# Designing a Helical Minibinder Against a CubicO Group Peptidase

## The target and its site

The target is a CubicO group peptidase from Micromonosporaceae, a member of the beta-lactamase class C family. The sequence used may be only one domain of the protein.

Target sequence: MSEDIRRAEYLVEAARRRFVQAGLPPAETALDPYAHGCMVHLDFAGDAEAGLTFTVTHRSDRIEVLDGADYSMSESELLEYLVMRARGTPPDQAFTARLLRA

The binder is a minibinder of 76 residues, and its first helix supplies most of the interface.

Starting binder sequence: MSEKEKIIKILEDLEVYLDMIVNRVDFIIRYMGEKAIREGESFEEYLRKAEKLVEKHRGAIELNKVVKYLLEKLRQ

Every structure here is a computer model, and every verdict on binding was calculated from such models, not measured at the bench.

The site lies mostly on target strands. Its center is greasy, with Ala30, Leu31, Met39, Val40 and Leu66, while the acids Glu28, Asp32, Asp43, Glu64 and Asp70 are spread among and around these residues. Loops add His36, Ala48, Glu49, Arg59 and Arg101. A binder therefore faces two demands at once: cover the hydrophobic surface and answer the negative charge.

Each variant below was compared with the parent sequence, meaning the best design so far. A variant that did better became the next parent; otherwise its replacements were dropped. Edits are written in short form: F27A, for example, means that the binder's Phe27 is replaced with alanine.

## D19G, R30L and E39Q

These three replacements on helix 1 were predicted, together, to be damaging, and the parent sequence stayed. Binder Asp19 had hydrogen-bonded to target His36, and Arg30 had formed a salt bridge with target Asp32; Glu39 only came near Ala48. The variant's placement was too uncertain to read new contacts. Leucine cannot pair with an acid, which may have contributed, but the three effects cannot be separated.

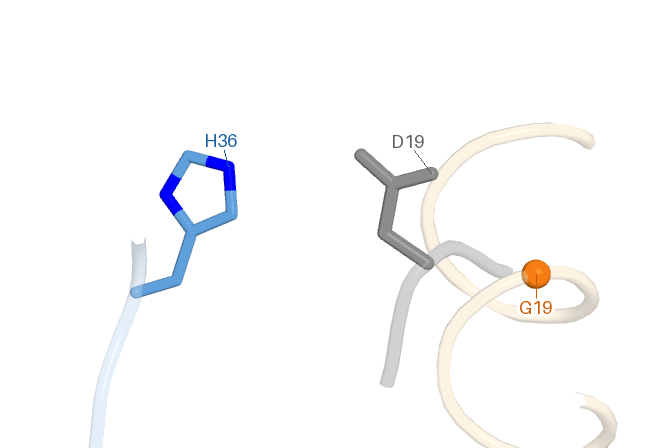
Close-up of D19G, with the old side chain in gray, the new one in orange and target His36 in blue. Dashes in these pictures mark polar contacts in a single prediction; some don't hold up in repeat predictions, and the text doesn't count them.

## F27A

This single replacement made the binder less likely to bind, by the model, so Phe27 was kept. In the parent sequence, Phe27 sat mid-helix against target Ala30, Leu31, Asp32, Met39, Val40 and His41. The model did not settle on a reliable position for the variant. Alanine is far smaller than phenylalanine, so the likely cost was lost hydrophobic cover over the center of the site.

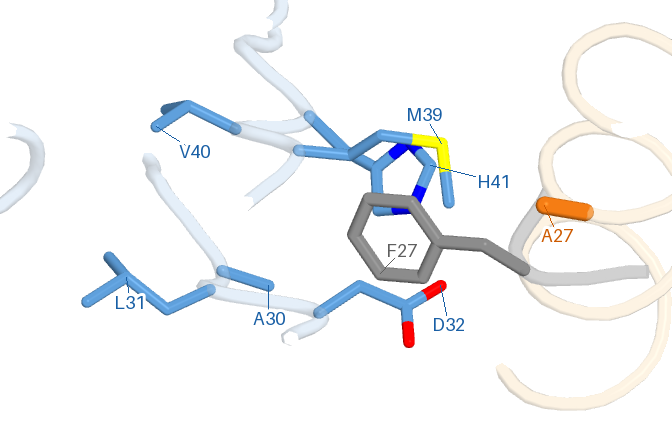
Close-up of F27A, with target residues Ala30, Leu31, Asp32, Met39, Val40 and His41.

## M20E

Replacing Met20 with glutamate was predicted to destabilize the complex, and the edit was discarded. Met20 had rested on target Tyr34, Thr55 and Glu64. No trustworthy arrangement was predicted for Glu20. The replacement put a negative charge where the parent had a neutral side chain beside an acid, so repulsion from Glu64 is a reasonable inference.

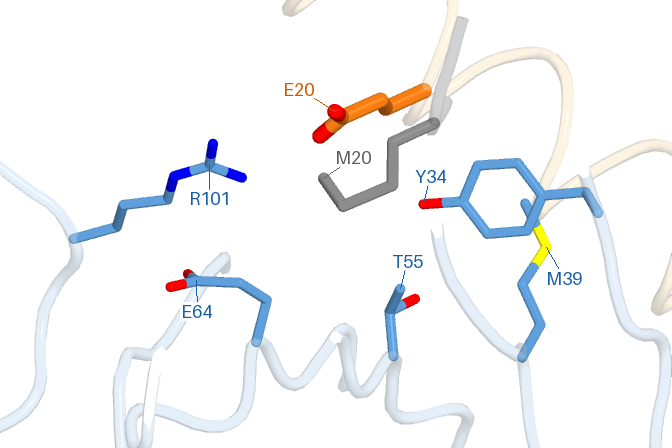
Close-up of M20E, with target residues Tyr34, Met39, Thr55, Glu64 and Arg101.

## N23D, I28Y and Y31F

This trio was predicted to be severely damaging, and none of it was carried forward. Asn23 had touched target Tyr34 and Met39, Ile28 had only approached His41 and Thr53, and Tyr31 had packed against Ala30, His41 and Asp43 while hydrogen-bonding to Asp43. The new contacts could not be read with confidence. Phenylalanine lacks tyrosine's hydroxyl and so cannot replace that hydrogen bond, but the loss may equally belong to the other two edits.

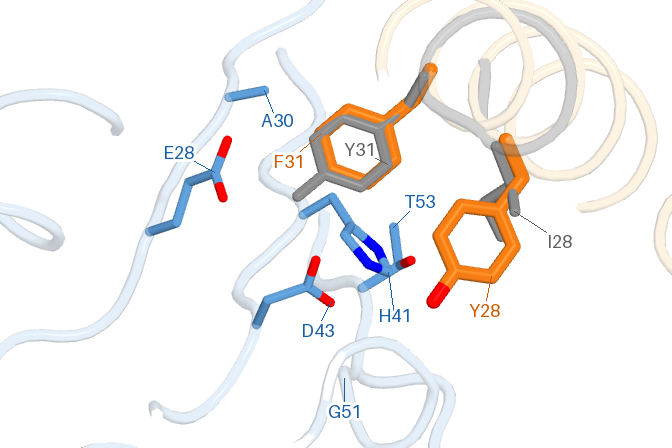
Close-up of Y31F and I28Y, the variant laid onto the earlier design's pose, with target residues Glu28, Ala30, His41, Asp43, Gly51 and Thr53.

## Y31V

Tested alone, valine at position 31 was less likely to bind, by the model, and Tyr31 remained. The parent's tyrosine contacted target Ala30, His41 and Asp43, with a hydrogen bond to the last. The variant gave no dependable binding arrangement. Valine is smaller and has no polar group, so it probably gave up both the aromatic contact and the hydrogen bond.

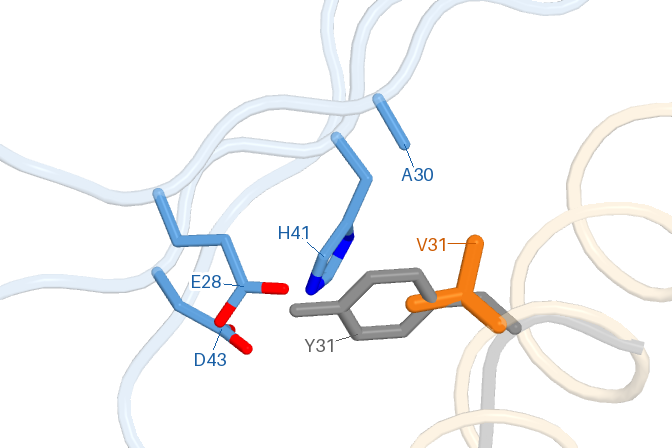
Close-up of Y31V, the variant laid onto the earlier design's pose, with target residues Glu28, Ala30, His41 and Asp43.

## D19V, F27E and R38K

Together these replacements were predicted to destabilize the complex strongly, and the parent sequence was unchanged. They altered Asp19, which met target His36; Phe27, which covered the greasy center; and Arg38, which formed a salt bridge with target Glu28. The resulting interface was not resolved reliably. A charged glutamate suits a hydrophobic patch poorly, especially one containing Asp32, though the shares of blame remain unknown.

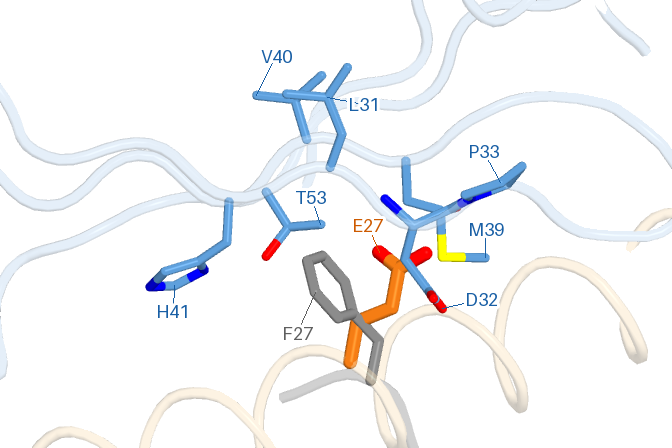
Close-up of F27E, the variant laid onto the earlier design's pose, with target residues Leu31, Asp32, Pro33, Met39, Val40, His41 and Thr53.

## R24L and Y31H

This pair was much less likely to bind, by the model, and both edits were dropped. Arg24 had lain against target Met39, Thr53 and Leu66 while pairing with Asp70; Tyr31 had contacted Ala30, His41 and Asp43. The model offered no firm view of the replacements. Leucine is greasy but has no polar group to offer this mixed surface, a plausible cost that cannot be separated from the change at position 31.

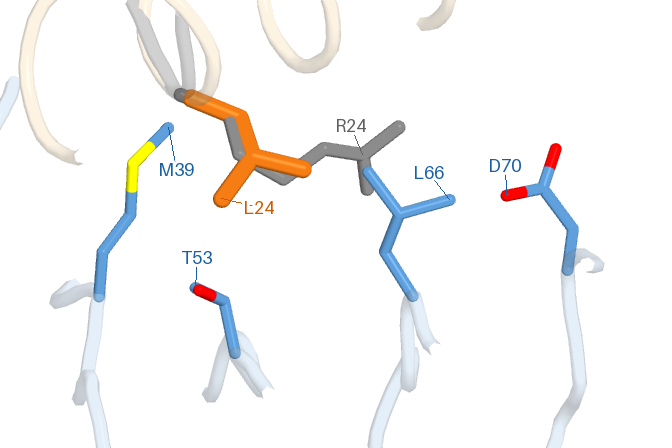
Close-up of R24L, with target residues Met39, Thr53, Leu66 and Asp70.

## I28M and K65P

This pair was predicted to be advantageous, and both replacements entered the parent sequence. Ile28 had only approached target His41 and Thr53, whereas Met28 packed against His41. Position 65, on helix 2, had no steady target contact before or after. Elsewhere, binder Asp13 gained a salt bridge with target Arg59, while Arg24 lost Thr53 and Phe27 lost Val40. Methionine's longer, flexible side chain may have helped, but the test does not say which edit mattered.

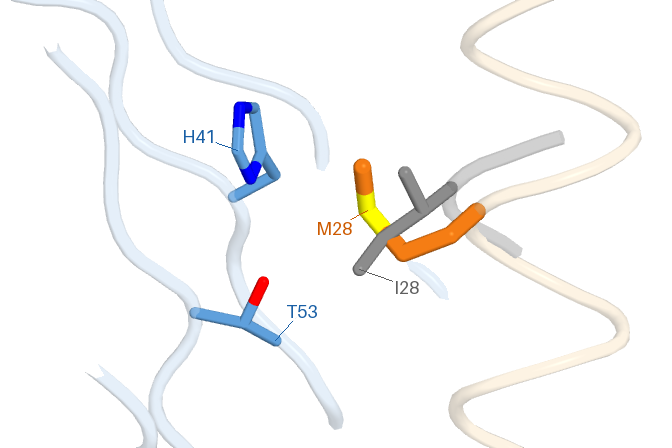
Close-up of I28M, with target residues His41 and Thr53.

## M20F, N23T and R38K

Against the new parent, this combination was predicted to be damaging and was not kept. Phe20 still touched target Thr55 but exchanged Tyr34 and Glu64 for Met39 and Leu66. Thr23 kept Asn23's contacts with Tyr34 and Met39. Lys38, although still positive, no longer held the salt bridge with Glu28, and the Asp13–Arg59 and Arg24–Asp70 pairs also vanished. The lost pairing at position 38 may have contributed, but no single edit can be identified as the cause.

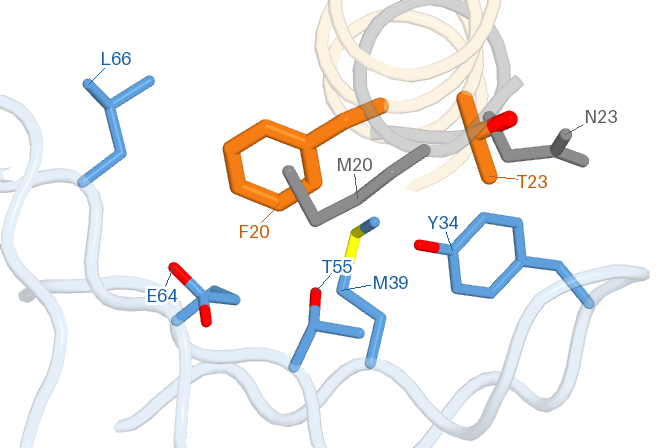
Close-up of M20F and N23T, with target residues Tyr34, Met39, Thr55, Glu64 and Leu66.

## Y17W

This replacement was predicted to be tolerated, with essentially no change, so Tyr17 stayed in the parent sequence. Tyr17 had packed on target Arg101; Trp17 instead hydrogen-bonded to Asp70. Arg24 regained Thr53, but the Asp13–Arg59 salt bridge was lost. Both side chains are aromatic and able to hydrogen-bond, which may be why the exchange came out even.

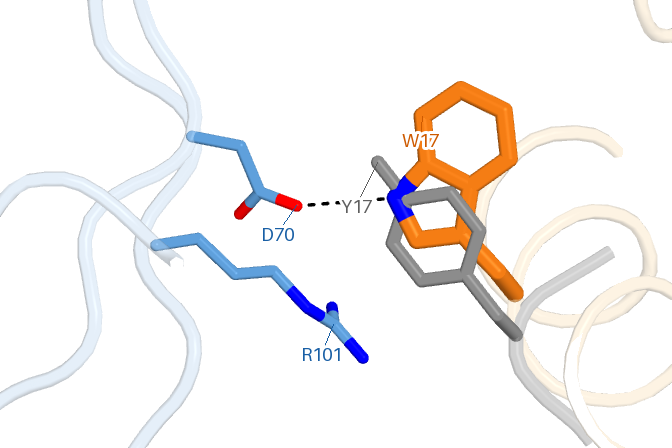
Close-up of Y17W, with target residues Asp70 and Arg101.

## R24T and R30N

This double replacement was predicted to be severely damaging, and both arginines were retained. Arg24 had packed on target Met39 and Leu66 and paired with Asp70, while Arg30 had paired with Asp32. The variant's pose was too doubtful to interpret. Both new side chains are shorter and uncharged, so neither could form the old salt bridge; how much each loss cost is unresolved.

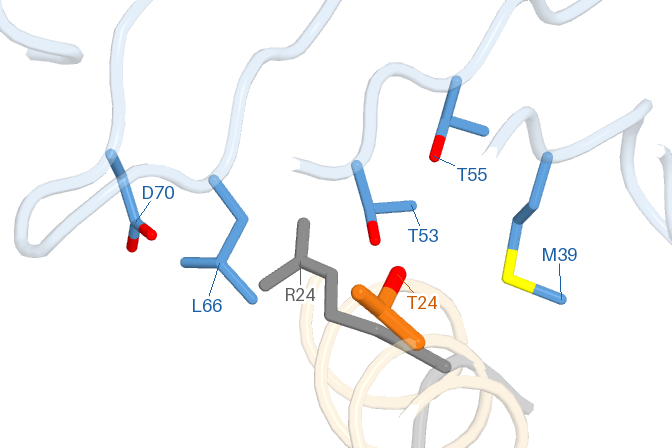
Close-up of R24T, with target residues Met39, Thr53, Thr55, Leu66 and Asp70.

## V16F, M20W and R30E

The model judged this variant less likely to bind, and the parent sequence stood. Phe16 kept Val16's contact with target Arg59 and added His36 and Thr57. Trp20 kept Thr55 and Glu64, with a hydrogen bond to Thr55, but lost Tyr34. Glu30 lost the salt bridge with Asp32. Larger aromatic side chains thus made new contacts without a better overall result. Placing one acid near another at position 30 is a likely handicap, though not an isolated one.

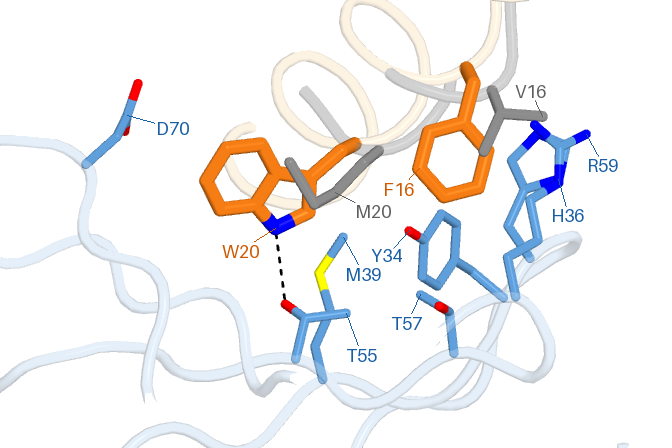
Close-up of M20W and V16F, with target residues Tyr34, His36, Met39, Thr55, Thr57, Arg59 and Asp70.

## R24Y

This single replacement was predicted to stabilize the complex by a large margin, and Tyr24 joined the parent sequence. Arg24's salt bridge with target Asp70 disappeared, but Tyr24 packed on Met39, Thr53 and Leu66. Tyr17 now hydrogen-bonded to Asp70, and Met20 moved from Thr55 toward Met39 and Leu66. The Asp13–Arg59 pair was lost. An aromatic side chain probably suits this largely hydrophobic spot better than a charged one.

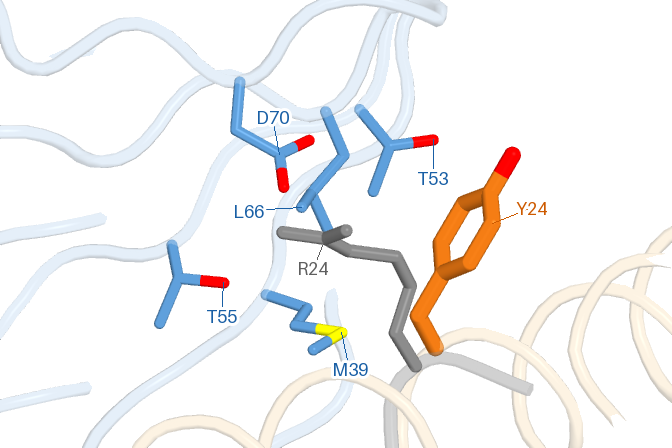
Close-up of R24Y, with target residues Met39, Thr53, Thr55, Leu66 and Asp70.

## E34G and K73E

These replacements were predicted to be neutral as a pair, and the parent sequence was left as it was. Glu34 on helix 1 and Lys73 on helix 2 had no steady contact with the target, and neither did Gly34 or Glu73. With no interface contact to lose, little change is unsurprising.

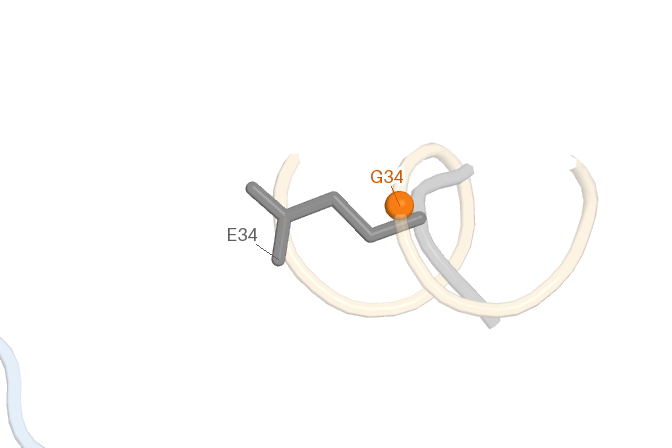
Close-up of E34G, with no target residue close enough to be drawn.

## V16S and M28K

This pair was predicted to be highly damaging, and Val16 and Met28 stayed. Ser16 kept only a faint approach to target His36, where Val16 had packed. Lys28 still met His41, and it added Glu49 and a hydrogen bond to the backbone of Ala48. Binder Lys52 also gained a salt bridge with Glu49. Against this, Met20 lost Met39 and Asn23 lost a hydrogen bond to Asp32. The contacts do not fully explain so large a drop.

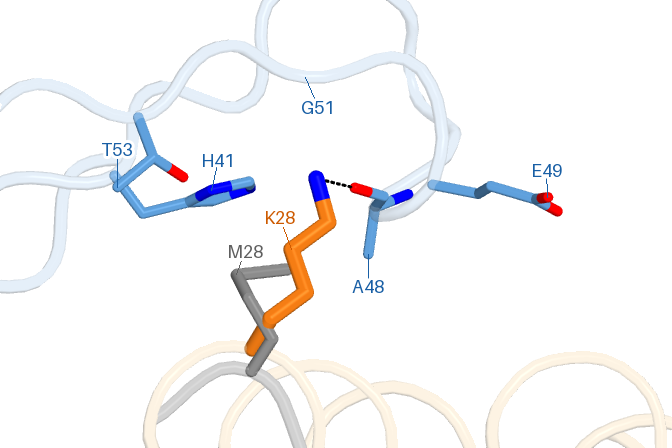
Close-up of M28K, with target residues His41, Ala48, Glu49, Gly51 and Thr53.

## D19F, M32L and E39D

This trio was more likely to bind, by the model, and all three replacements were carried forward. Asp19 had hydrogen-bonded to target His36; Phe19 packed on His36 together with Tyr34 and Ala35. Positions 32 and 39 had no steady target contact before or after. Tyr17 regained Arg101 and Ile21 gained Leu66, while Val16 lost His36. The aromatic side chain plausibly suits its aromatic neighbors, but D19F was never tested alone.

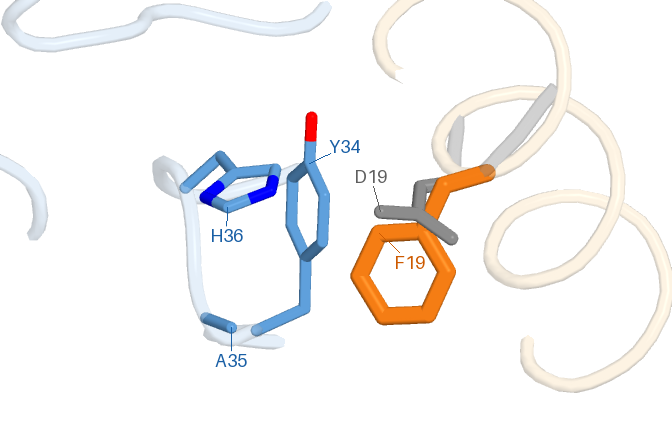
Close-up of D19F, with target residues Tyr34, Ala35 and His36.

## N23D and Y24R

This pair was predicted to destabilize the complex greatly, and neither edit was kept. Asn23 had packed on target Tyr34, and Tyr24 on Met39, Thr53 and Leu66. The variant's contacts could not be assigned with confidence. Restoring arginine removed the aromatic side chain from position 24, a likely part of the loss, although Asp23 also brought a negative charge to an acid-rich site.

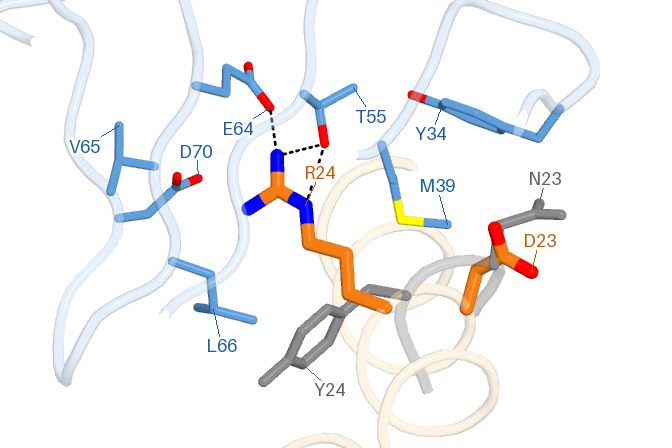
Close-up of Y24R and N23D, with target residues Tyr34, Met39, Thr55, Glu64, Val65, Leu66 and Asp70.

## F19A, Y24R and K49H

This combination was much less likely to bind, by the model, and the parent sequence was retained. Ala19 only approached target Tyr34 and His36. Arg24 recovered its salt bridge with Asp70 and still touched Met39 and Leu66, but lost Thr53. Binder His49 came near target Glu49 without the salt bridge Lys49 had made. Less aromatic cover is a fair inference; the separate contributions are not known.

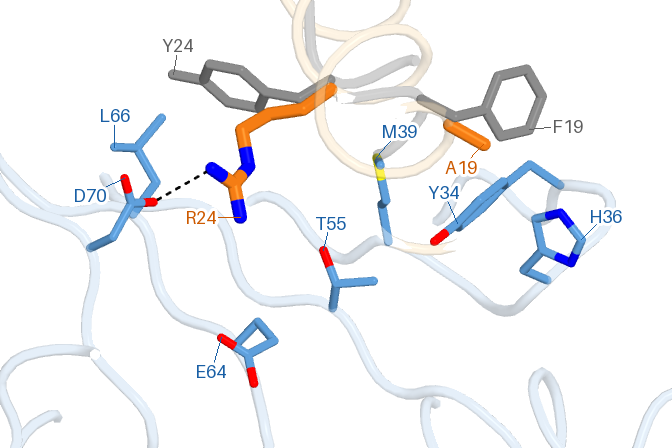
Close-up of Y24R and F19A, with target residues Tyr34, His36, Met39, Thr55, Glu64, Leu66 and Asp70.

## The best design

The best design overall was the parent sequence left after the last comparison. It carries D19F, R24Y, I28M, M32L, E39D and K65P, and is predicted to be far better than the starting binder, with a confidently modeled interface.

Final binder sequence: MSEKEKIIKILEDLEVYLFMIVNYVDFMIRYLGEKAIRDGESFEEYLRKAEKLVEKHRGAIELNPVVKYLLEKLRQ

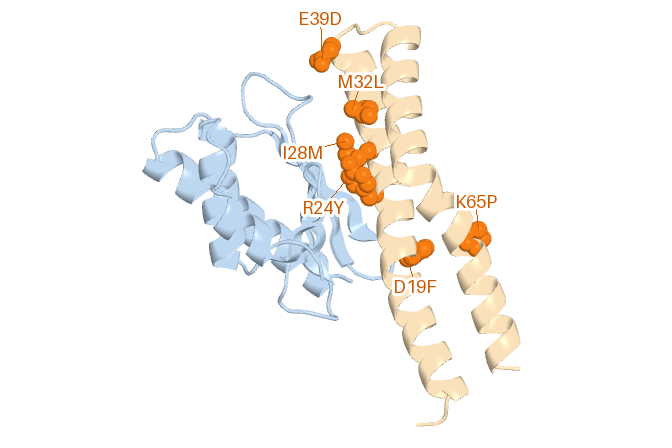
The whole final complex, with the target in pale blue, the binder in pale orange and the side chains that differ from the start as orange spheres.

## What this target wants from a binder

The predictions favor an aromatic stripe along helix 1. Position 27 calls for phenylalanine over the greasy center: alanine alone was damaging, and glutamate failed in company. Position 24 favors tyrosine against Met39, Thr53 and Leu66, the clearest single gain. Leucine and threonine there failed only in combinations, so they are less firmly excluded. Tyrosine also suits position 31, beside His41 and Asp43; valine alone was worse. Phenylalanine at 19 looks favorable near Tyr34 and His36, but its support comes from grouped edits.

Around that stripe, the predictions favor basic side chains facing target acids: Arg30 toward Asp32, Arg38 toward Glu28, and Lys49 toward Glu49. Every replacement tried at these positions came in a losing group, so this advice is provisional. Position 20 favors neutral methionine over glutamate, while the larger aromatics remain unresolved. Methionine at 28 is promising but was never isolated, and position 17 accepts tyrosine or tryptophan about equally.

What to avoid, by these predictions, is added negative charge on the binder's contact face and shrinkage of its central aromatics. More contacts, or a recovered salt bridge, did not guarantee a better prediction.